Engineer: The target is a TrmA family tRNA (uracil-5-)-methyltransferase from Lactobacillus: MNNFVTTNSDIEKVLFGVRDTLSELDVSVYDPDTNTGFVRDIDVRRSETNDGMIITLVTHNKDDVKLLELSGLITEKFHNVNGIVLNFKPHKTNEIFGKENIPVWGNDFIEDEINGVSFKILPKSFFQPNGGQLKTIVEKL

The starting design is a 66-residue minibinder: EFLYAVLFIFNDGRSVVFYENDYDENDDPLFSYALVYDPDGEFIEYEDLEDITEDELEEYARKLLQ

Folding the sequences together gives this model.
């Protein structure tokens, strides 16, 4: 789908591909009124250097019967997806992410380069030692 | 070209997409606009934002759909 404010970017293609695949498989959507359903949101992060992407599914449960089929369809369609990660968020909080990331397929990172230095970038999760923090892990290579 | 986007899916089949445009001093993303899609995946509307944060996205999306 095109609109006047986007350019059919690579990140948009993957984002909508995942949305459409979730709909095709009839994966349940989280409903805060009943506290039921699976998917809350889809996050995609792209490497500027190599266009590799990591997909995070923010979900109400740690698993779903359709998850393997979903990951298979996505990785068949998009060869620049480095990994698919599930972020488990069971609670009704303002934070976008839960505390636990669970690998689904491939790697849990992308690689990027800043000023000639290579880094691994991992998806965010909510970390709460004393009050709550969002956290991305960057590891120099 | 965008480096990060977040798509919320709702029970009525609508979706709202946020794209990052900038980052704050802590390298946390800031979002400059939202796009709303109907249950058939067709674009409905565009909304300019005042650089909202990740933790504000879900509440903002729900307000857009009211």
């Amino acid at each position: 789908m095109n609109n006047f404010v986007t350019t059919n970017s690579d990140i948009e293609k993957v984002l909508f591909g995942v949305r459409d695949t979730l709909s095709e498989l009839d994966v349940s959507v989280y409903d805060p009124d009943t506290n039921t359903g699976f998917v809350r949101d889809i996050d995609v992060r792209r490497s500027e250097t190599n266009d590799g992407m990591i997909i995070t599914l923010v979900t109400h449960n740690k698993d779903d019967v359709k998850l393997l089929e979903l990951s298979g369809l996505i990785t068949e369609k998009f060869h620049n997806v480095n990994g698919i990660v599930l972020n488990f968020k069971p609670h009704k909080t303002n934070e976008i992410f839960g505390k636990e990331n669970i690998p689904v397929w491939g790697n849990d990172f992308i690689e990027d380069e800043i000023n000639g230095v290579s880094f691994k970038i991992l998806p965010k999760s909510f970390f709460q030692p004393n009050g709550g923090q969002l956290k991305t892990i960057v590891e120099k290579l | 070209e965008f480096l990060y986007a977040v798509l919320f899916i709702f029970n009525d089949g609508r979706s709202v997409v946020f794209y990052e445009n900038d980052y704050d001093e802590n390298d946390d993303p800031l979002f400059s606009y939202a796009l709303v899609y109907d249950p058939d995946g067709e674009f409905i509307e565009y909304e300019d934002l005042e650089d909202i944060t990740e933790d504000e996205l879900e509440e903002y999306a729900r307000k857009l759909l009211q």

Where do they meet?

Analyst: Everything said here about structures and binding comes from computational prediction, not measurement. The binder's first strand pairs with the target strand running from I42 to R46. Its side chains face target L15, F16 and R19 on one side, and target D41, D43 and I96 on the other. The binder's helix reaches target loops around P32, E95 and K124.

Engineer: What does F8->R/F10->H do in that first strand?

Analyst: Binder F8 rests on target D41 and I96, while F10 grazes V29. The pair is predicted to be tolerated, without improvement, so the start remains the working design. R8 forms a salt bridge with target D41 but leaves I96 and approaches the positive R40, effects that may cancel.

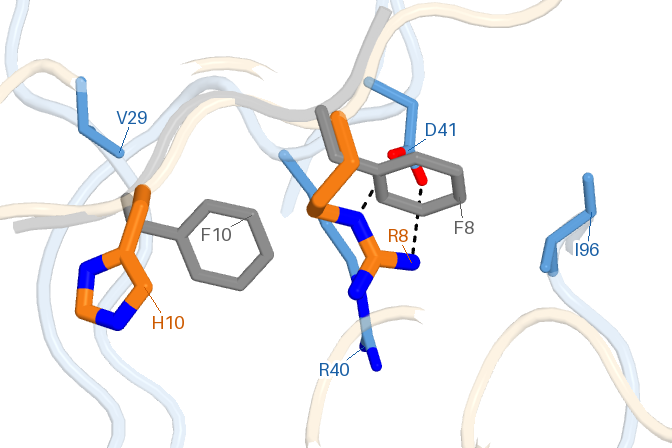
F8->R/F10->H, with old side chains gray, new ones orange, and target V29, R40, D41 and I96 blue. In every panel, a dashed line is a polar contact in that particular model; a bond that most other predictions lack is treated as absent in the text.

Engineer: And L7->M?

Analyst: Binder L7 sits among target L15, F16, R19 and I42, with a backbone hydrogen bond to I42. The mutation is predicted to be advantageous and enters the working design. M7 keeps the same partners, while binder I9 and G13 gain contact with target R19. Flexible, unbranched methionine may fit this largely hydrophobic patch more comfortably.

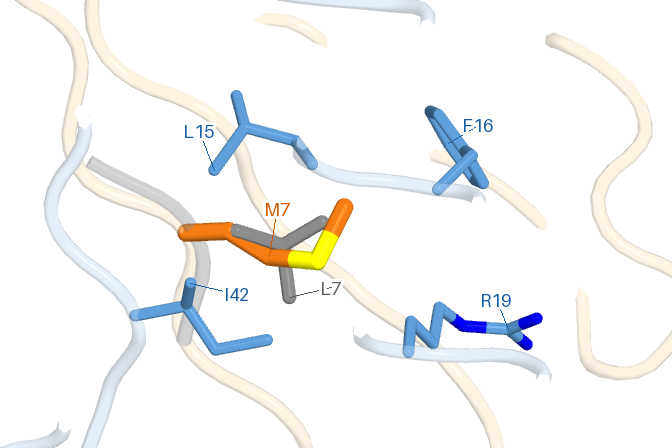
L7->M among target L15, F16, R19 and I42.

Engineer: What about G13->D in the second strand?

Analyst: Binder G13 hydrogen-bonds to target R19 through its backbone. The prediction is essentially unchanged, and glycine stays. D13 makes the same bond without adding a salt bridge, so its charge apparently goes unused.

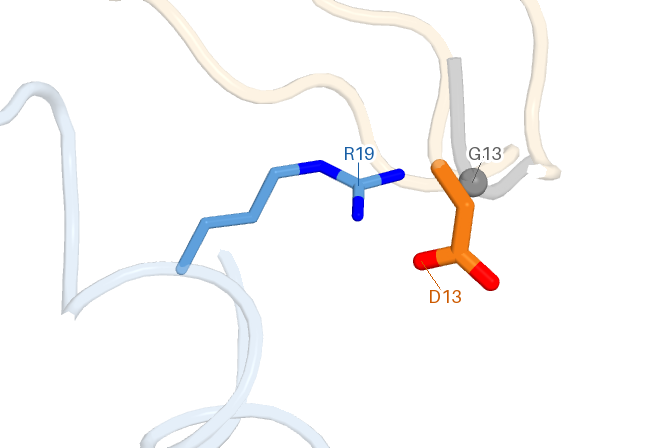
G13->D beside target R19.

Engineer: How does M7->L/F43->I fare?

Analyst: Binder M7 occupies the patch around target L15 and I42, and loop residue F43 has no lasting contact. This is a predicted loss. L7 retains the patch and I43 skims target T6, but the bond from binder G13 to target R19 disappears. Given the earlier comparison, returning to leucine is the likely cause.

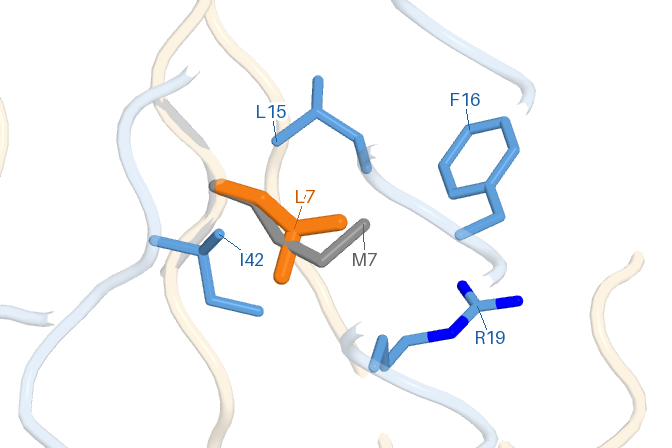
M7->L with target L15, F16, R19 and I42.

Engineer: What happens with V6->L/M7->P?

Analyst: Binder V6 touches target D41, D43 and I96, while M7 pairs with I42 and fills the neighboring patch. The variant is predicted to be severely damaging, with no reliable placement on the target. Proline lacks the amide hydrogen used in strand pairing, making it the likelier culprit, though L6 may contribute.

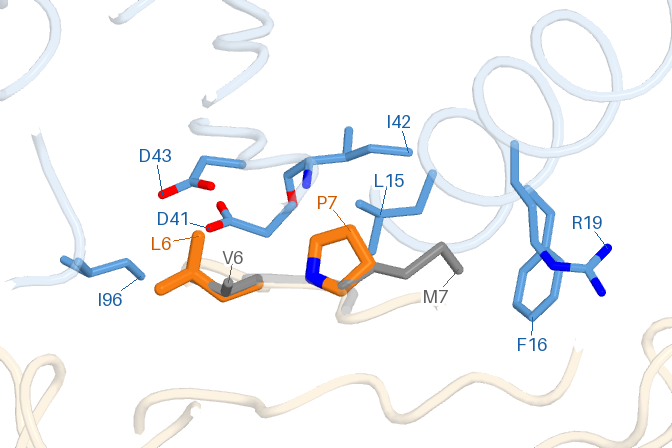
V6->L/M7->P laid onto the earlier design's pose, with target L15, F16, R19, D41, I42, D43 and I96.

Engineer: And M7->I/F10->A/Y46->H/D55->R?

Analyst: Besides M7 in its patch, binder F10 grazes target V29, Y46 in the sixth strand touches V5, and helix residue D55 meets E95 and bonds to the I96 backbone. A large loss is predicted. I7 and A10 keep the same neighbors, H46 shifts to target F4, and R55 only brushes N94 and E95. Losing the aspartate's bond or adding a branch near the backbone at position 7 could each matter.

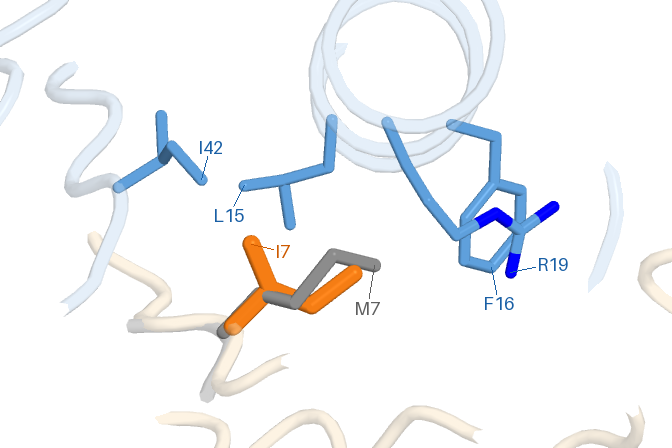
M7->I against target L15, F16, R19 and I42.

Engineer: What comes of Y4->F/V17->A?

Analyst: Binder Y4, in the first strand, hydrogen-bonds to target D43 and lies against R45. V17, in the second, lightly touches target L15. These mutations are predicted to be damaging. Binder F4 contacts target V44 and R45 but has no hydroxyl for D43, a plausible cause. A17 still grazes L15, and binder D55 loses its hold on the target loop.

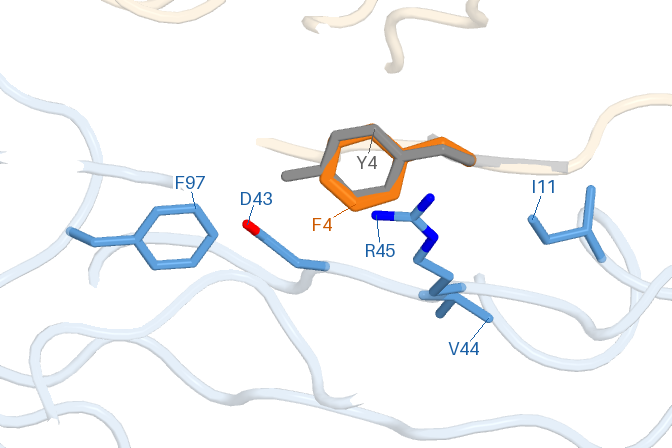
Y4->F with target I11, D43, V44, R45 and F97.

Engineer: What about L57->F/E58->F in the helix?

Analyst: Binder L57 and E58 make only glancing contact with target I96 and R40, respectively. The predicted loss is large. F57 settles against target I96 and F58 against P32, but binder V6 loses I96 and D55 loses E95. The bulky rings may displace contacts more useful than those they add.

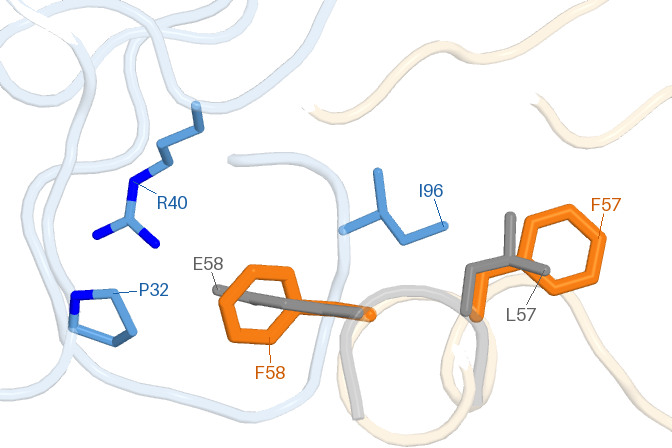
L57->F/E58->F near target P32, R40 and I96.

Engineer: And F43->Y/D55->S?

Analyst: Binder F43 has no regular partner, whereas D55 holds target E95 and the I96 backbone. The result is a predicted loss. Y43 remains unengaged, and S55 merely skims target N94. Serine is probably too short to replace aspartate, although the variant does not isolate it.

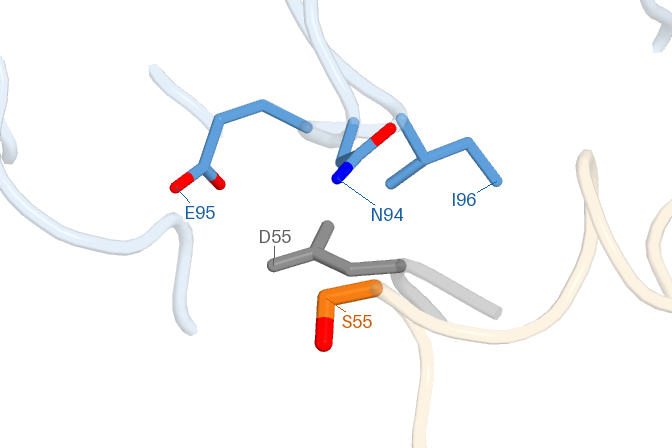
D55->S beside target N94, E95 and I96.

Engineer: How does E1->D/Y23->Q/P29->D/P39->D compare?

Analyst: Binder E1 touches target R46 and bonds to the backbone of the similarly charged D10. Y23 is unengaged, P29 grazes target K124, and the P39 backbone bonds to R19. The set is predicted to be tolerated, and is not adopted. Binder D29 and E20 form salt bridges with target K124, while D1 and D39 lose their predecessors' hydrogen bonds, perhaps an even trade.

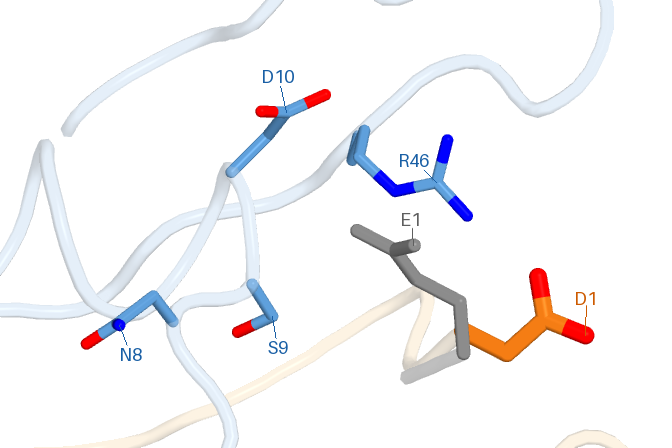
E1->D near target N8, S9, D10 and R46.

Engineer: What do the loop mutations F2->Y/N11->Q do?

Analyst: The backbone of binder F2 bonds to target R46, and N11 bonds to D31. Together they bring a predicted gain and join M7 in the working design. Y2 keeps the R46 bond, while Q11 stays against target D31 and bonds to the V29 backbone. Glutamine's extra reach may help, but the credit cannot be separated from Y2.

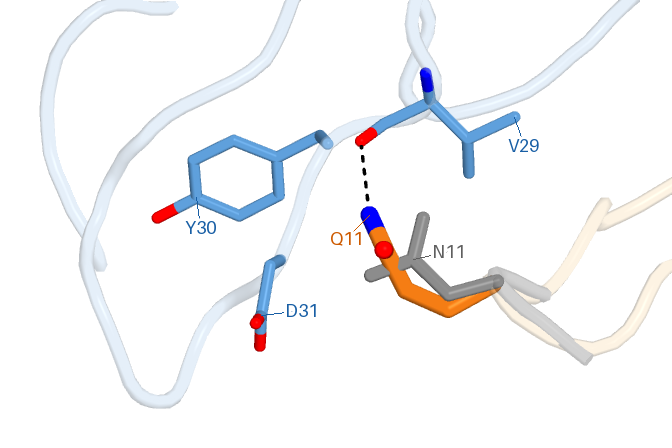
N11->Q with target V29, Y30 and D31.

Engineer: And L3->W/A5->H/P39->M/D55->H?

Analyst: Binder L3 and A5 pair with the backbone of target R46 and V44, P39 grazes R19, and D55 holds E95 and I96. This combination is predicted to be highly damaging. No dependable bound arrangement emerges, so new contacts cannot be read. Crowding along the paired strands and removal of the aspartate are both possible causes.

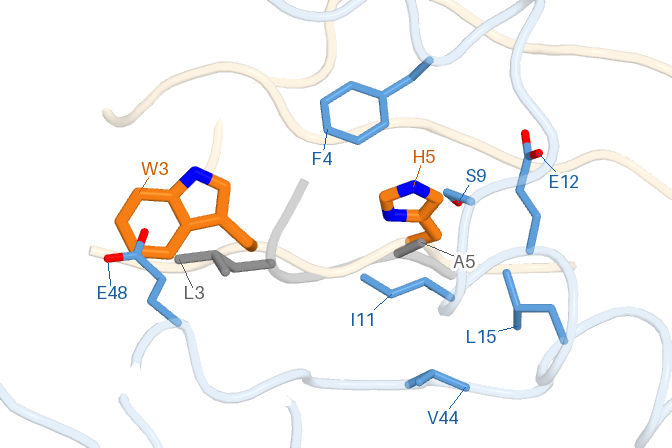
L3->W/A5->H with target F4, S9, I11, E12, L15, V44 and E48.

Engineer: What about L3->F/I9->L?

Analyst: Binder L3 lies against target R46 and E48, and I9, in the first strand, against R19, V29 and I42. The predicted effect is neutral, leaving the working design as it is. L9 adds target V39 and a backbone bond with R40. F3 keeps its backbone pairing but loses side contact with target R46, and binder Y2 loses its bond there, possibly offsetting those additions.

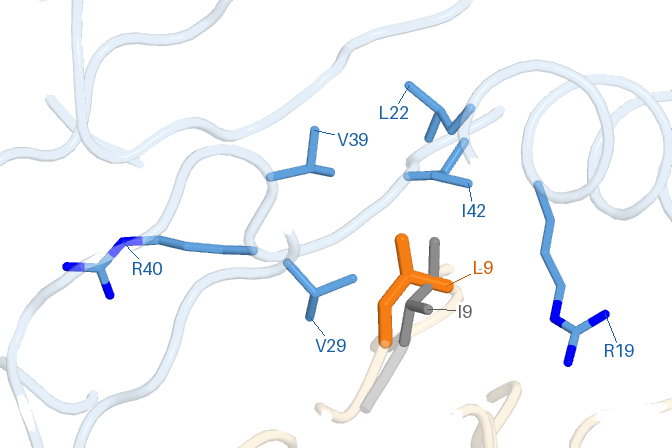
I9->L among target R19, L22, V29, V39, R40 and I42.

Engineer: And I9->L/D40->I?

Analyst: Binder I9 has those same neighbors, and loop residue D40 brushes target R19. The pair is predicted to be tolerated, and neither mutation is kept. L9 again adds target V39 and the R40 bond, while I40 is unengaged and binder Y46 loses target V5. Extra contacts evidently need not improve a design.

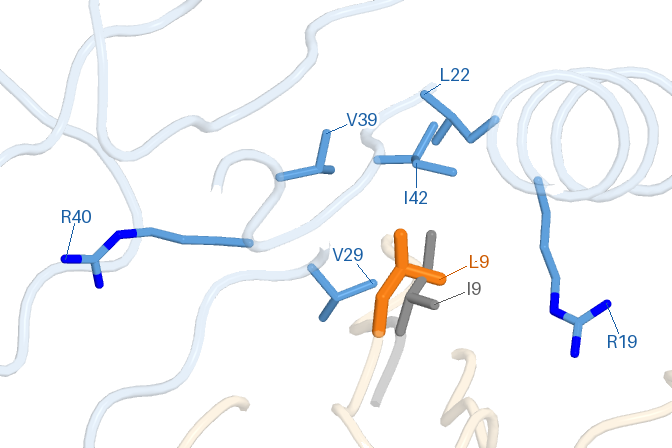
I9->L beside target R19, L22, V29, V39, R40 and I42.

Engineer: How does M7->V/N26->D turn out?

Analyst: Binder M7 spans target L15, F16, R19 and I42, while loop residue N26 has no persistent partner. There is a large predicted loss. V7 keeps L15, I42 and the backbone bond but no longer reaches F16 or R19. Since D26 remains unengaged, an underfilled patch is the likely explanation.

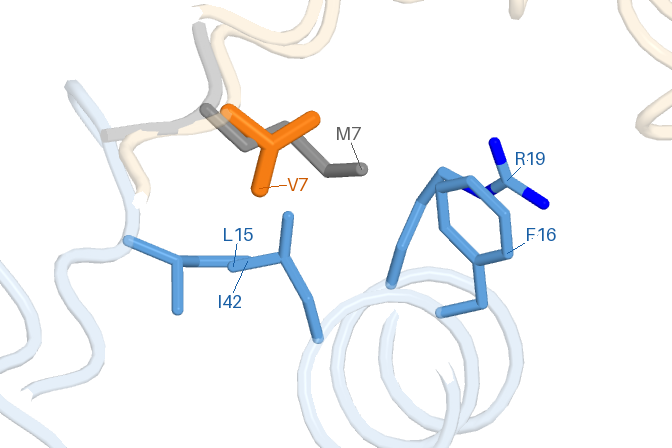
M7->V with target L15, F16, R19 and I42.

Engineer: What does S15->T do in the second strand?

Analyst: Binder S15 hydrogen-bonds to target R19. The prediction hardly moves, and serine stays. T15 only skims target F16 and R19, suggesting that this particular bond contributes little.

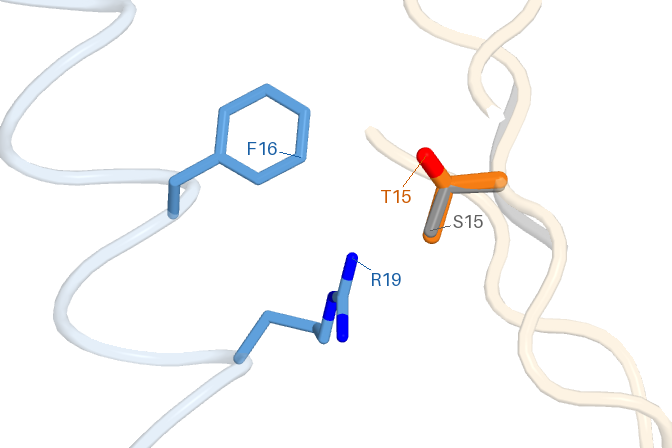
S15->T near target F16 and R19.

Engineer: And E1->Q/L3->F/I9->L/Y46->R?

Analyst: In the working design, binder E1 grazes target R46, L3 meets R46 and E48, I9 meets R19, V29 and I42, and Y46 touches V5. The variant is predicted to be advantageous, and all its mutations are kept. Q1 brushes target S9, F3 lies against S47 and E48, and L9 adds V39 and the R40 bond. Binder R46 has no stable partner. Because L3->F/I9->L was neutral, the gain presumably involves E1->Q or Y46->R, perhaps together with that pair. The contacts do not explain how.

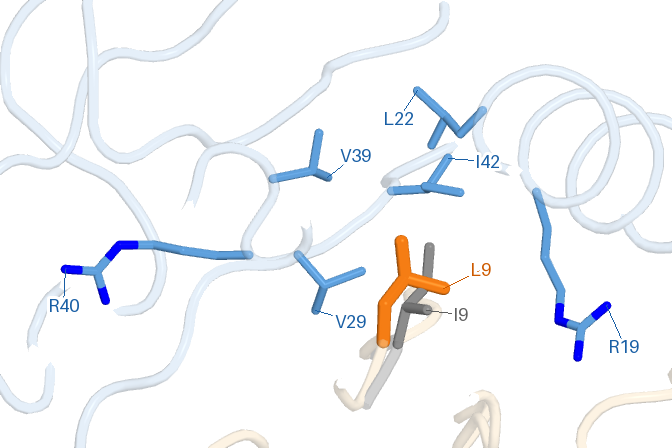
I9->L with target R19, L22, V29, V39, R40 and I42.

Engineer: Which design is best overall?

Analyst: That variant, which carries E1->Q/F2->Y/L3->F/L7->M/I9->L/N11->Q/Y46->R. It shows a large predicted gain over the start, with a confidently modelled interface. Its sequence is: QYFYAVMFLFQDGRSVVFYENDYDENDDPLFSYALVYDPDGEFIEREDLEDITEDELEEYARKLLQ

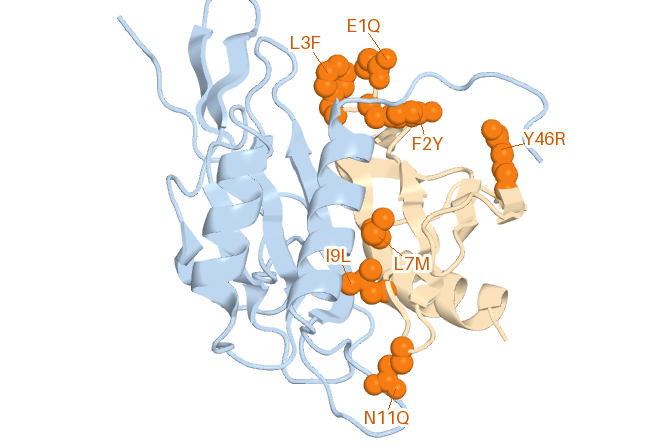
The final complex, with the target pale blue, the binder pale orange, and side chains that differ from the start as orange spheres.

Engineer: So what does this target want from a binder?

Analyst: The predictions favor unbroken backbone pairing from binder positions 3, 5, 7 and 9 to target R46, V44, I42 and R40. The clearest side-chain preference is long, flexible methionine at 7, reaching target L15, F16, R19 and I42. Position 9 accepts either isoleucine or leucine, and position 3 either leucine or phenylalanine.

Around that core, they favor tyrosine at 4 to bond with target D43, glutamine at 11 for the V29 backbone, and aspartate at 55 for the I96 backbone, although each inference comes from combined mutations. With the same caution, they argue against proline, valine or isoleucine at 7, bulky replacements at 3 and 5 together, and paired aromatic rings at 57 and 58. Variants that add salt bridges while giving up existing contacts show no predicted benefit.